Researcher: The target is an N-acetyltransferase domain-containing protein from Pseudovibrio, with this sequence: MSMSVPIDRKATEADLPVLLALEERYMAELEPQHYEHWKKAEAANLRRLTDHLPQTHVVELGEQVVGYCNWGLVRDEPTLLTLYVLQDFRRYGLAARLLELAEEQVTRAGFNRCCFAPVSTHPARVFLERGGYKLVRDDGERLHLLKTW

The starting design is a 69-residue minibinder: MPLSEAEEEEVEEEFKEKAEIMFEGGGDVDDVKSYFLYYFSRFYSLNSKDAEEFLEEHREFLEEFRRRQ

Predicted structure:
Amino acid sequence: MSMSVPIDRKATEADLPVLLALEERYMAELEPQHYEHWKKAEAANLRRLTDHLPQTHVVELGEQVVGYCNWGLVRDEPTLLTLYVLQDFRRYGLAARLLELAEEQVTRAGFNRCCFAPVSTHPARVFLERGGYKLVRDDGERLHLLKTW
Amino acid sequence: MPLSEAEEEEVEEEFKEKAEIMFEGGGDVDDVKSYFLYYFSRFYSLNSKDAEEFLEEHREFLEEFRRRQ
Repeated sequence: MSMSVPIDRKATEADLPVLLALEERYMAELEPQHYEHWKKAEAANLRRLTDHLPQTHVVELGEQVVGYCNWGLVRDEPTLLTLYVLQDFRRYGLAARLLELAEEQVTRAGFNRCCFAPVSTHPARVFLERGGYKLVRDDGERLHLLKTW
Repeated sequence: MPLSEAEEEEVEEEFKEKAEIMFEGGGDVDDVKSYFLYYFSRFYSLNSKDAEEFLEEHREFLEEFRRRQ
């Protein structure tokens, strides 16, 4: 296990391969029912990851990218799209670092709120609730959360 | 929640662009439909009814690609 200090940074185009690999891990763990369809759509997935690069941060431990968060405007609302940290690295506060960076960027973009619709089994669910994300709708698959500041 | 007119135009443009990418990559109509049911749920907050209605409205666009493949 790396004992390095985490490095938070904006993603670049060079990160696209590792972002796709992290998204594959996310899909296999948290959305396995959609994994096969997601996997067949690699070019579309890469295009989507590329489109959101300006709103994407990664966290590194020991020169390994171990997590990322991206956001975008969904129906004109700032919305977290993915917040994911590899399972072996989840006890180091890395999700909190990524969330803070995303929220800072949302604020600089002129908003005072952020949406997120994680699956109910998302490992950061309790953390998100403690961070001020409140349930506004449960659609049976995803919990639609909103934080306002 | 249903799409507004402005949202529908934006979503249609996005849908057609990504569907063409998937067809060029060898995906068939069923692959595209299944992917976009997931995509609309995750990235546009559409329930399955609204997503299915959208896909049905664009059935002829999708079938045009089926005939070309």

Where does it sit?

Modeller: Its first helix lies along the target helix bearing Ala44, Arg47 and Arg48. Its second runs past target Lys40 and Trp38 toward Leu81, Thr82 and Arg142, while its N-terminal loop meets target Arg75. All structures and binding effects here are computed, with nothing made or measured.

Researcher: What does I21W do in the binder's first helix?

Modeller: The variant is predicted to bind worse. Ile21 rests against target Ala43 and Arg47, whereas tryptophan keeps Arg47 but trades Ala43 for Ala44. The broad ring may fit this surface less well than a compact, branched side chain.

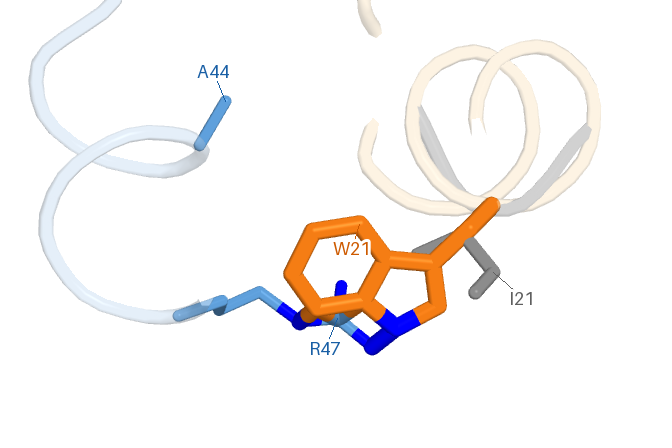
I21W near target Ala44 and Arg47, the old binder overlaid on the new pose, with the old side chain gray, the new orange and target residues blue. In every panel, a dashed line is a polar contact in that particular model; only those that persist from model to model count as bonds in the text.

Researcher: How about L3Q/Y38D?

Modeller: Predicted binding is far worse, with no reliable placement of the binder. Its loop residue Leu3 only grazes target Arg75, but Tyr38, in the second helix, nestles among target Met27, His34 and Trp38. Replacing that ring with a short, charged group is the likelier cause, though the mutations aren't separated.

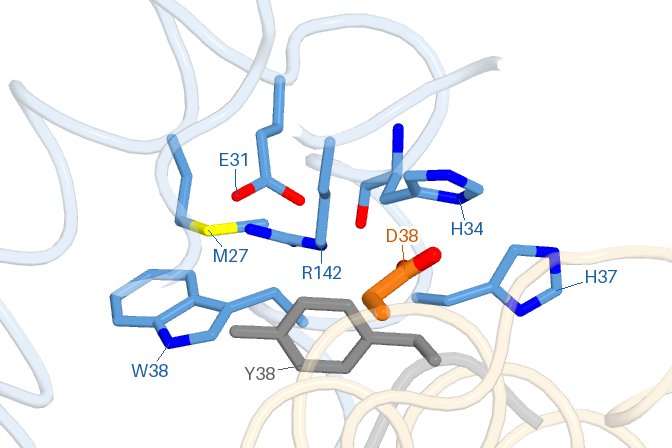
Y38D with target Met27, Glu31, His34, His37, Trp38 and Arg142.

Researcher: And S45T, in the loop after the second helix?

Modeller: It is expected to bind about as well as the parent sequence. Serine skims target Val74, Arg75, Arg137 and His144. Threonine, with its extra methyl, sits more firmly against His144, but to no evident benefit, and it isn't kept.

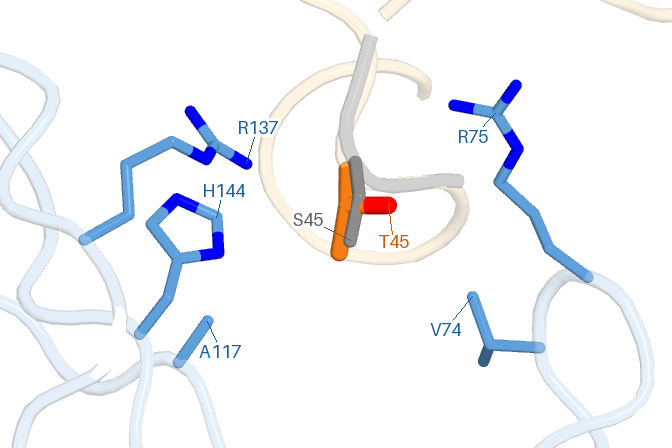
S45T with target Val74, Arg75, Ala117, Arg137 and His144.

Researcher: What about L46R, next door?

Modeller: That one is predicted to bind worse. Leucine brushes target Arg75, arginine only brushes target Asp139, and the binder shifts. Some contacts form, including binder Leu37 with target His37, but binder Lys18 loses its salt bridge to target Asp51 and Ile21 leaves target Arg47. The slight contacts at position 46 don't explain the shift.

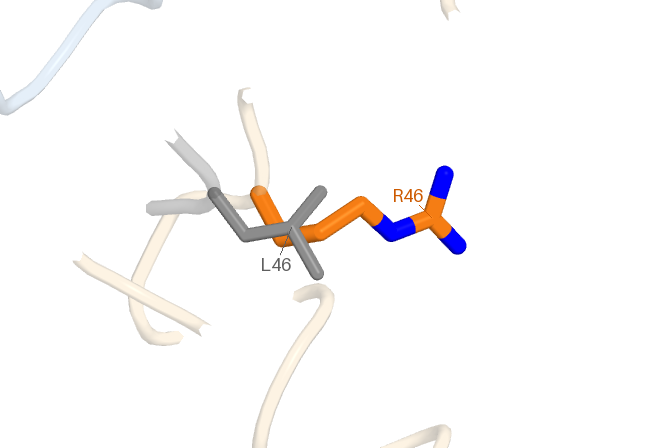
L46R, with the old binder overlaid on the new pose and no target residue near enough to draw.

Researcher: What happens with E17L/Y44F?

Modeller: Predicted binding stays about level. In the first helix, leucine gives up Glu17's salt bridge to target Arg47, while at the end of the second, phenylalanine leans more closely on target Arg75 than tyrosine does. The bridge from binder Lys18 to target Asp51 also goes. Either these bridges matter little or gains offset them. The parent sequence stays.

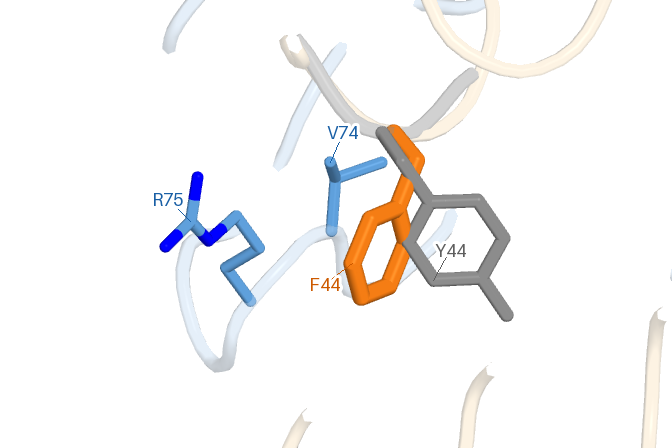
Y44F with target Val74 and Arg75.

Researcher: And E7A/Y35R?

Modeller: This variant is modelled to bind far worse, and its position on the target becomes uncertain. Glu7, in the first helix, forms a salt bridge with target Arg75, which alanine cannot do. Tyr35, in the second, covers target Ala41 and Ala44 and hydrogen-bonds to Asn45. Arginine there would bring positive charge near target Arg48. Either mutation could be responsible.

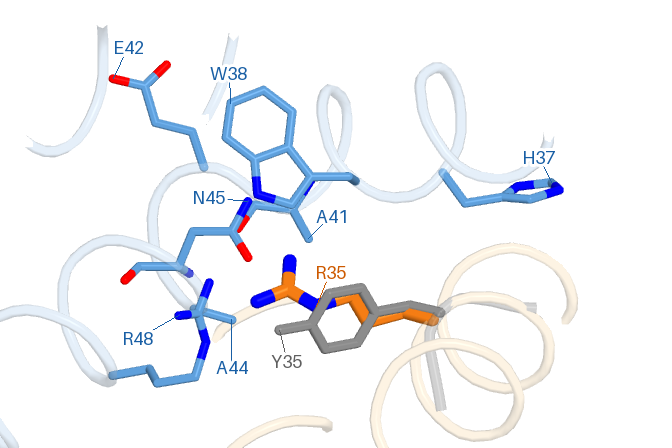
Y35R, overlaid on the earlier design's pose, with target His37, Trp38, Ala41, Glu42, Ala44, Asn45 and Arg48.

Researcher: How does K18D/G25Q fare, both in the first helix?

Modeller: It is predicted to bind better and becomes the parent sequence. Lys18 pairs with target Asp51 but also lies against the like-charged Arg48. Aspartate instead touches target Ala44 and forms a salt bridge with Arg47. Gln25 just reaches target Ala43, where glycine has no steady contact. Removing a positive charge beside two arginines may help, as may glutamine's greater helix propensity.

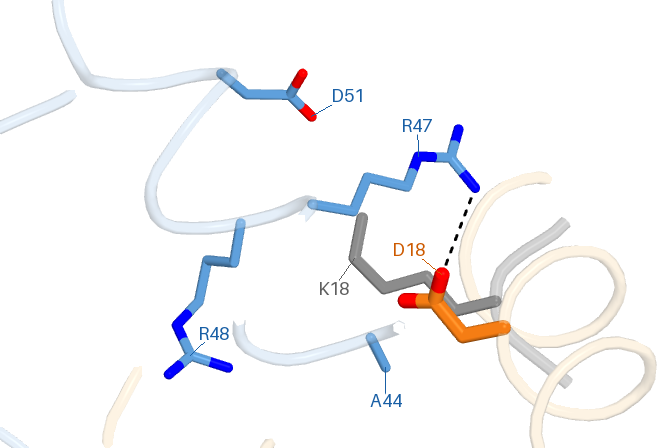
K18D with target Ala44, Arg47, Arg48 and Asp51.

Researcher: What does S34E do in the second helix?

Modeller: It makes no appreciable difference to predicted binding. Serine and glutamate both lie against target His37, so the added length and charge seem to find no new partner. Ser34 remains.

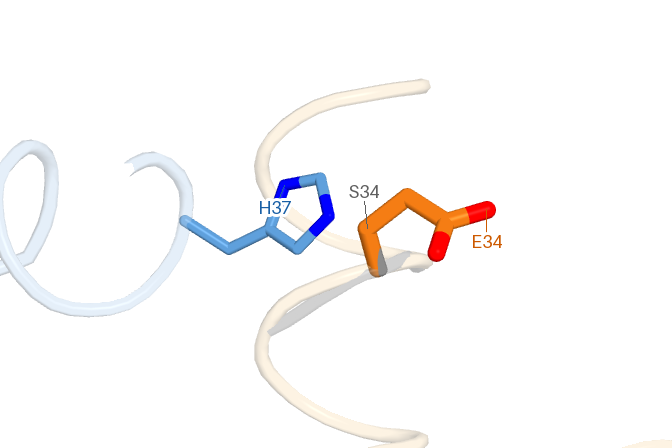
S34E with target His37.

Researcher: And P2Y, in the N-terminal loop?

Modeller: The prediction is for worse binding. Tyrosine keeps the backbone hydrogen bond to target Arg75, and binder Leu3 moves against that arginine, but binder Met1 and Tyr44 lose their contacts with it. Proline's rigidity may help hold the loop in a useful shape.

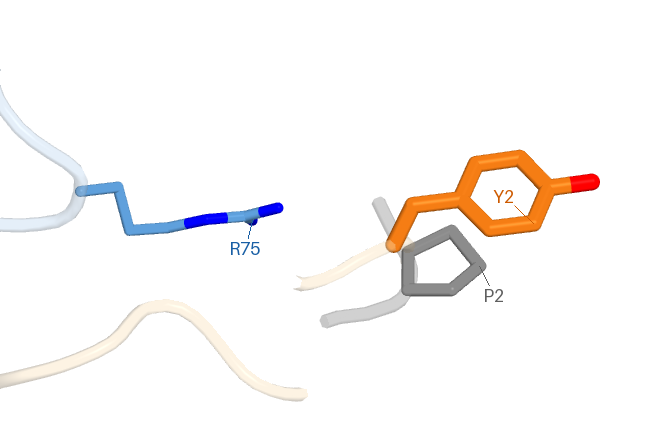
P2Y with target Arg75.

Researcher: What about D18L/Y38W?

Modeller: The pair is predicted to bind better, and both carry forward. Leu18 gives up the salt bridge but lies against target Ala44 and Arg47, whose hydrocarbon stem offers nonpolar surface. The binder's Trp38 keeps tyrosine's contacts with target Met27, His34 and Trp38, reaches Arg48, and hydrogen-bonds to Glu31. Binder Ile21 and Gln25 also settle closer to the target helix. Fuller packing plausibly explains the gain, though neither mutation can take sole credit.

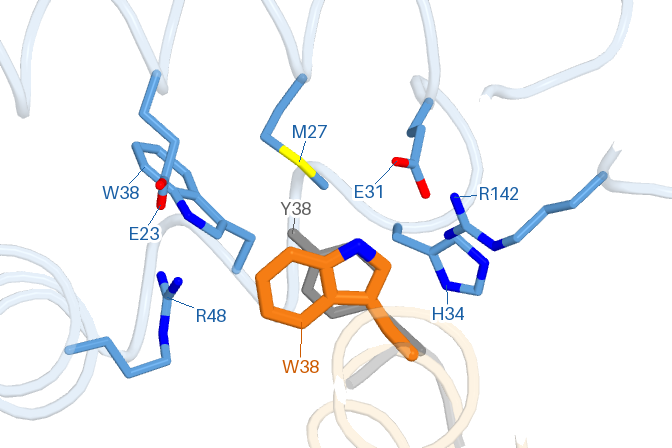
Y38W with target Glu23, Met27, Glu31, His34, Trp38, Arg48 and Arg142.

Researcher: How does R42K do, one turn along the second helix?

Modeller: Predicted binding is better, so lysine joins the parent sequence. Like arginine, it hydrogen-bonds to target Thr82 and the backbone of Leu81, and sits near the like-charged Arg142. It loses the salt bridge to target Glu31 but turns a packing contact with Tyr26 into a hydrogen bond. Its smaller tip may suit this polar cluster. Binder Leu18 also reaches target Arg48.

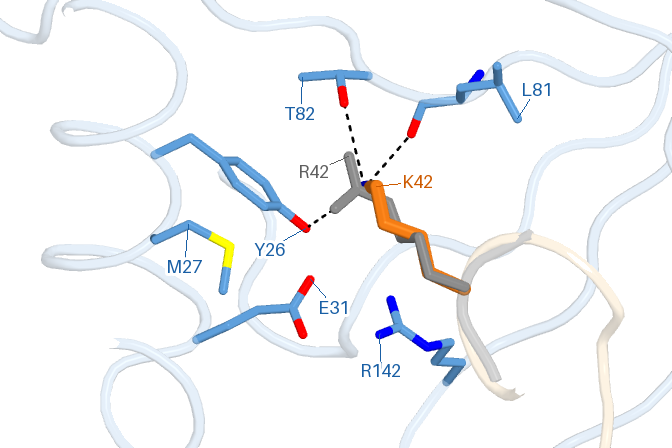
R42K with target Tyr26, Met27, Glu31, Leu81, Thr82 and Arg142.

Researcher: And P2Q/L18K?

Modeller: That variant is predicted to bind far worse. Gln2 retains the backbone bond to target Arg75. Lys18 restores the salt bridge to target Asp51 and still touches Arg47, but loses leucine's contacts with Ala44 and Arg48. Binder Tyr35 also loses a hydrogen bond to target Arg48. This fits lysine being unwelcome among the arginines, although replacing Pro2 is already unfavorable with tyrosine and may contribute here.

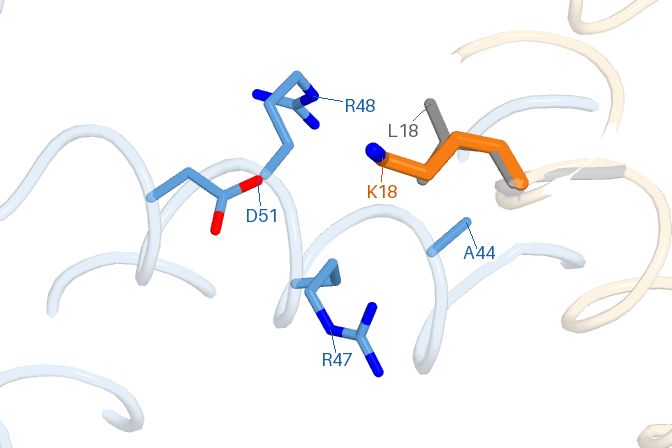
L18K with target Ala44, Arg47, Arg48 and Asp51.

Researcher: What comes of S34Y/F43W, both in the second helix?

Modeller: Together they are expected to bind worse. Tyr34 simply keeps serine's contact with target His37. Phe43 lies between target Arg48 and Leu81, whereas tryptophan holds only Leu81, and binder Lys42 loses its hydrogen bond to target Thr82. The larger ring at 43 may disturb its neighbor, but Tyr34 cannot be ruled out.

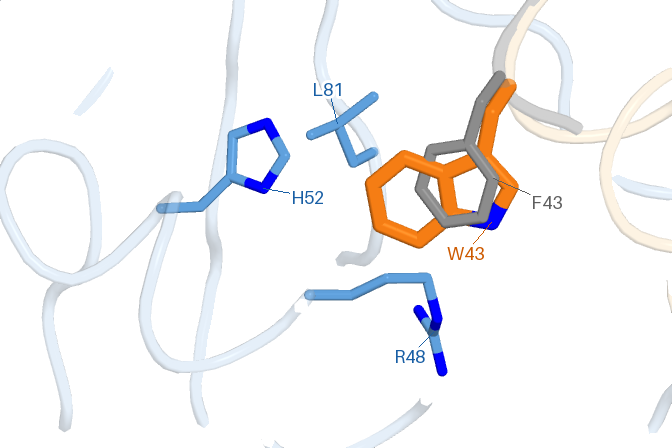
F43W with target Arg48, His52 and Leu81.

Researcher: How about G27L, in the loop between those helices?

Modeller: It is predicted to bind better and is kept. Glycine makes no steady contact, while leucine lies against target Lys40 and Ala41, probably covering the lysine's stem and the alanine's methyl. Nearby, binder Met22 gains contact with target Ala44, and binder Asp31 draws against target Lys40.

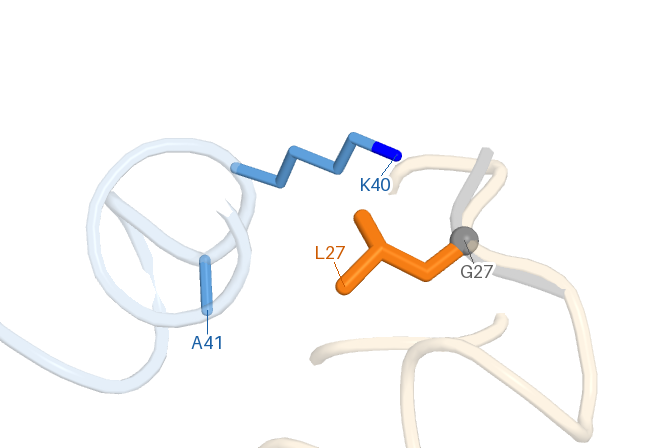
G27L with target Lys40 and Ala41.

Researcher: And M1E/I21L?

Modeller: Predicted binding is essentially unchanged, so neither is adopted. The binder's first residue hydrogen-bonds to target Arg75 through its backbone, which glutamate does too. Leu21 keeps target Ala43 and Arg47 but loses Ala44, while binder Gln25 gains a hydrogen bond to the backbone of target Glu42.

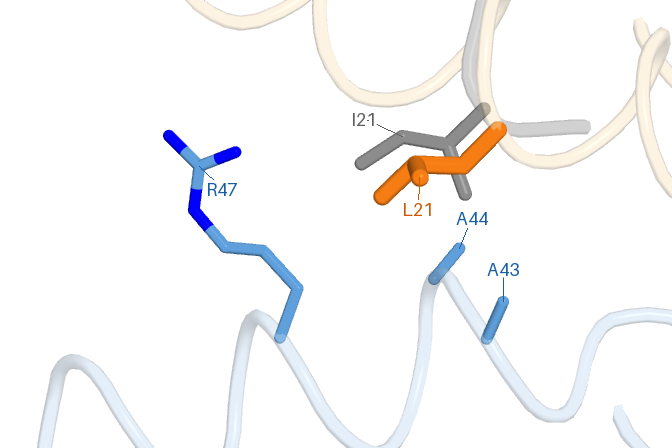
I21L with target Ala43, Ala44 and Arg47.

Researcher: What about M1E/Y39F?

Modeller: It is expected to bind much like the parent sequence, which stays. Glu1 again keeps the backbone bond to target Arg75. In the second helix, phenylalanine rests on target Arg48 just as Tyr39 does, suggesting the hydroxyl is dispensable. Binder Glu14 no longer sits close to the like-charged target Asp51, with no net gain.

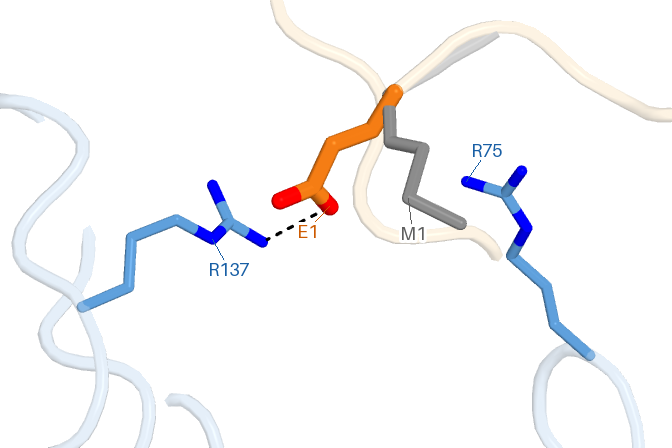
M1E with target Arg75 and Arg137.

Researcher: Which design comes out best overall?

Modeller: The one carrying K18L/G25Q/G27L/Y38W/R42K. It is predicted to bind far better than the start, with a confidently modelled interface. Its sequence is: MPLSEAEEEEVEEEFKELAEIMFEQGLDVDDVKSYFLWYFSKFYSLNSKDAEEFLEEHREFLEEFRRRQ

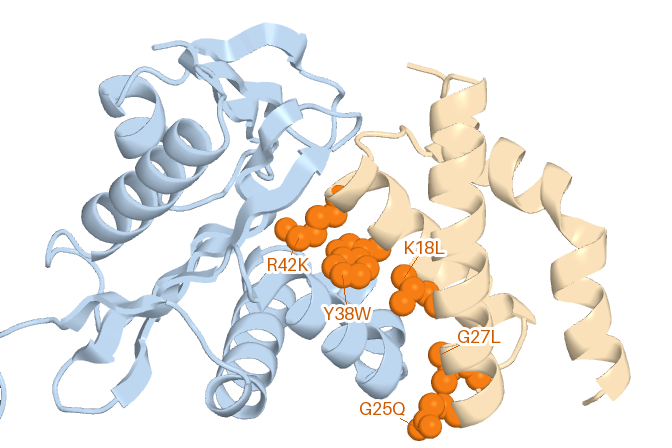
The whole final complex, with the target pale blue, the binder pale orange and side chains that differ from the start as orange spheres.

Researcher: So what does this target want from a binder?

Modeller: The predictions favor nonpolar cover along the target helix from Lys40 to Arg48: leucine at binder positions 18 and 27, and isoleucine or leucine at 21. From the second helix they favor aromatics, with tryptophan at 38 against target Met27, His34 and Trp38, Tyr35 bonding to target Asn45 and Arg48, tyrosine or phenylalanine at 39, and Phe43 by target Leu81. Lysine at binder position 42 suits the hydrogen-bonding groups of target Tyr26, Leu81 and Thr82. Around target Arg75, they support keeping binder Pro2 and Glu7.

They disfavor tryptophan at binder position 21, tyrosine at 2 and arginine at 46. Lysine at 18, aspartate at 38, arginine at 35 and tryptophan at 43 also look best avoided, though that evidence, like the case for Glu7, comes from paired mutations. A salt bridge is no guarantee of better predicted binding here, where close packing and well-placed hydrogen bonds appear to count for more.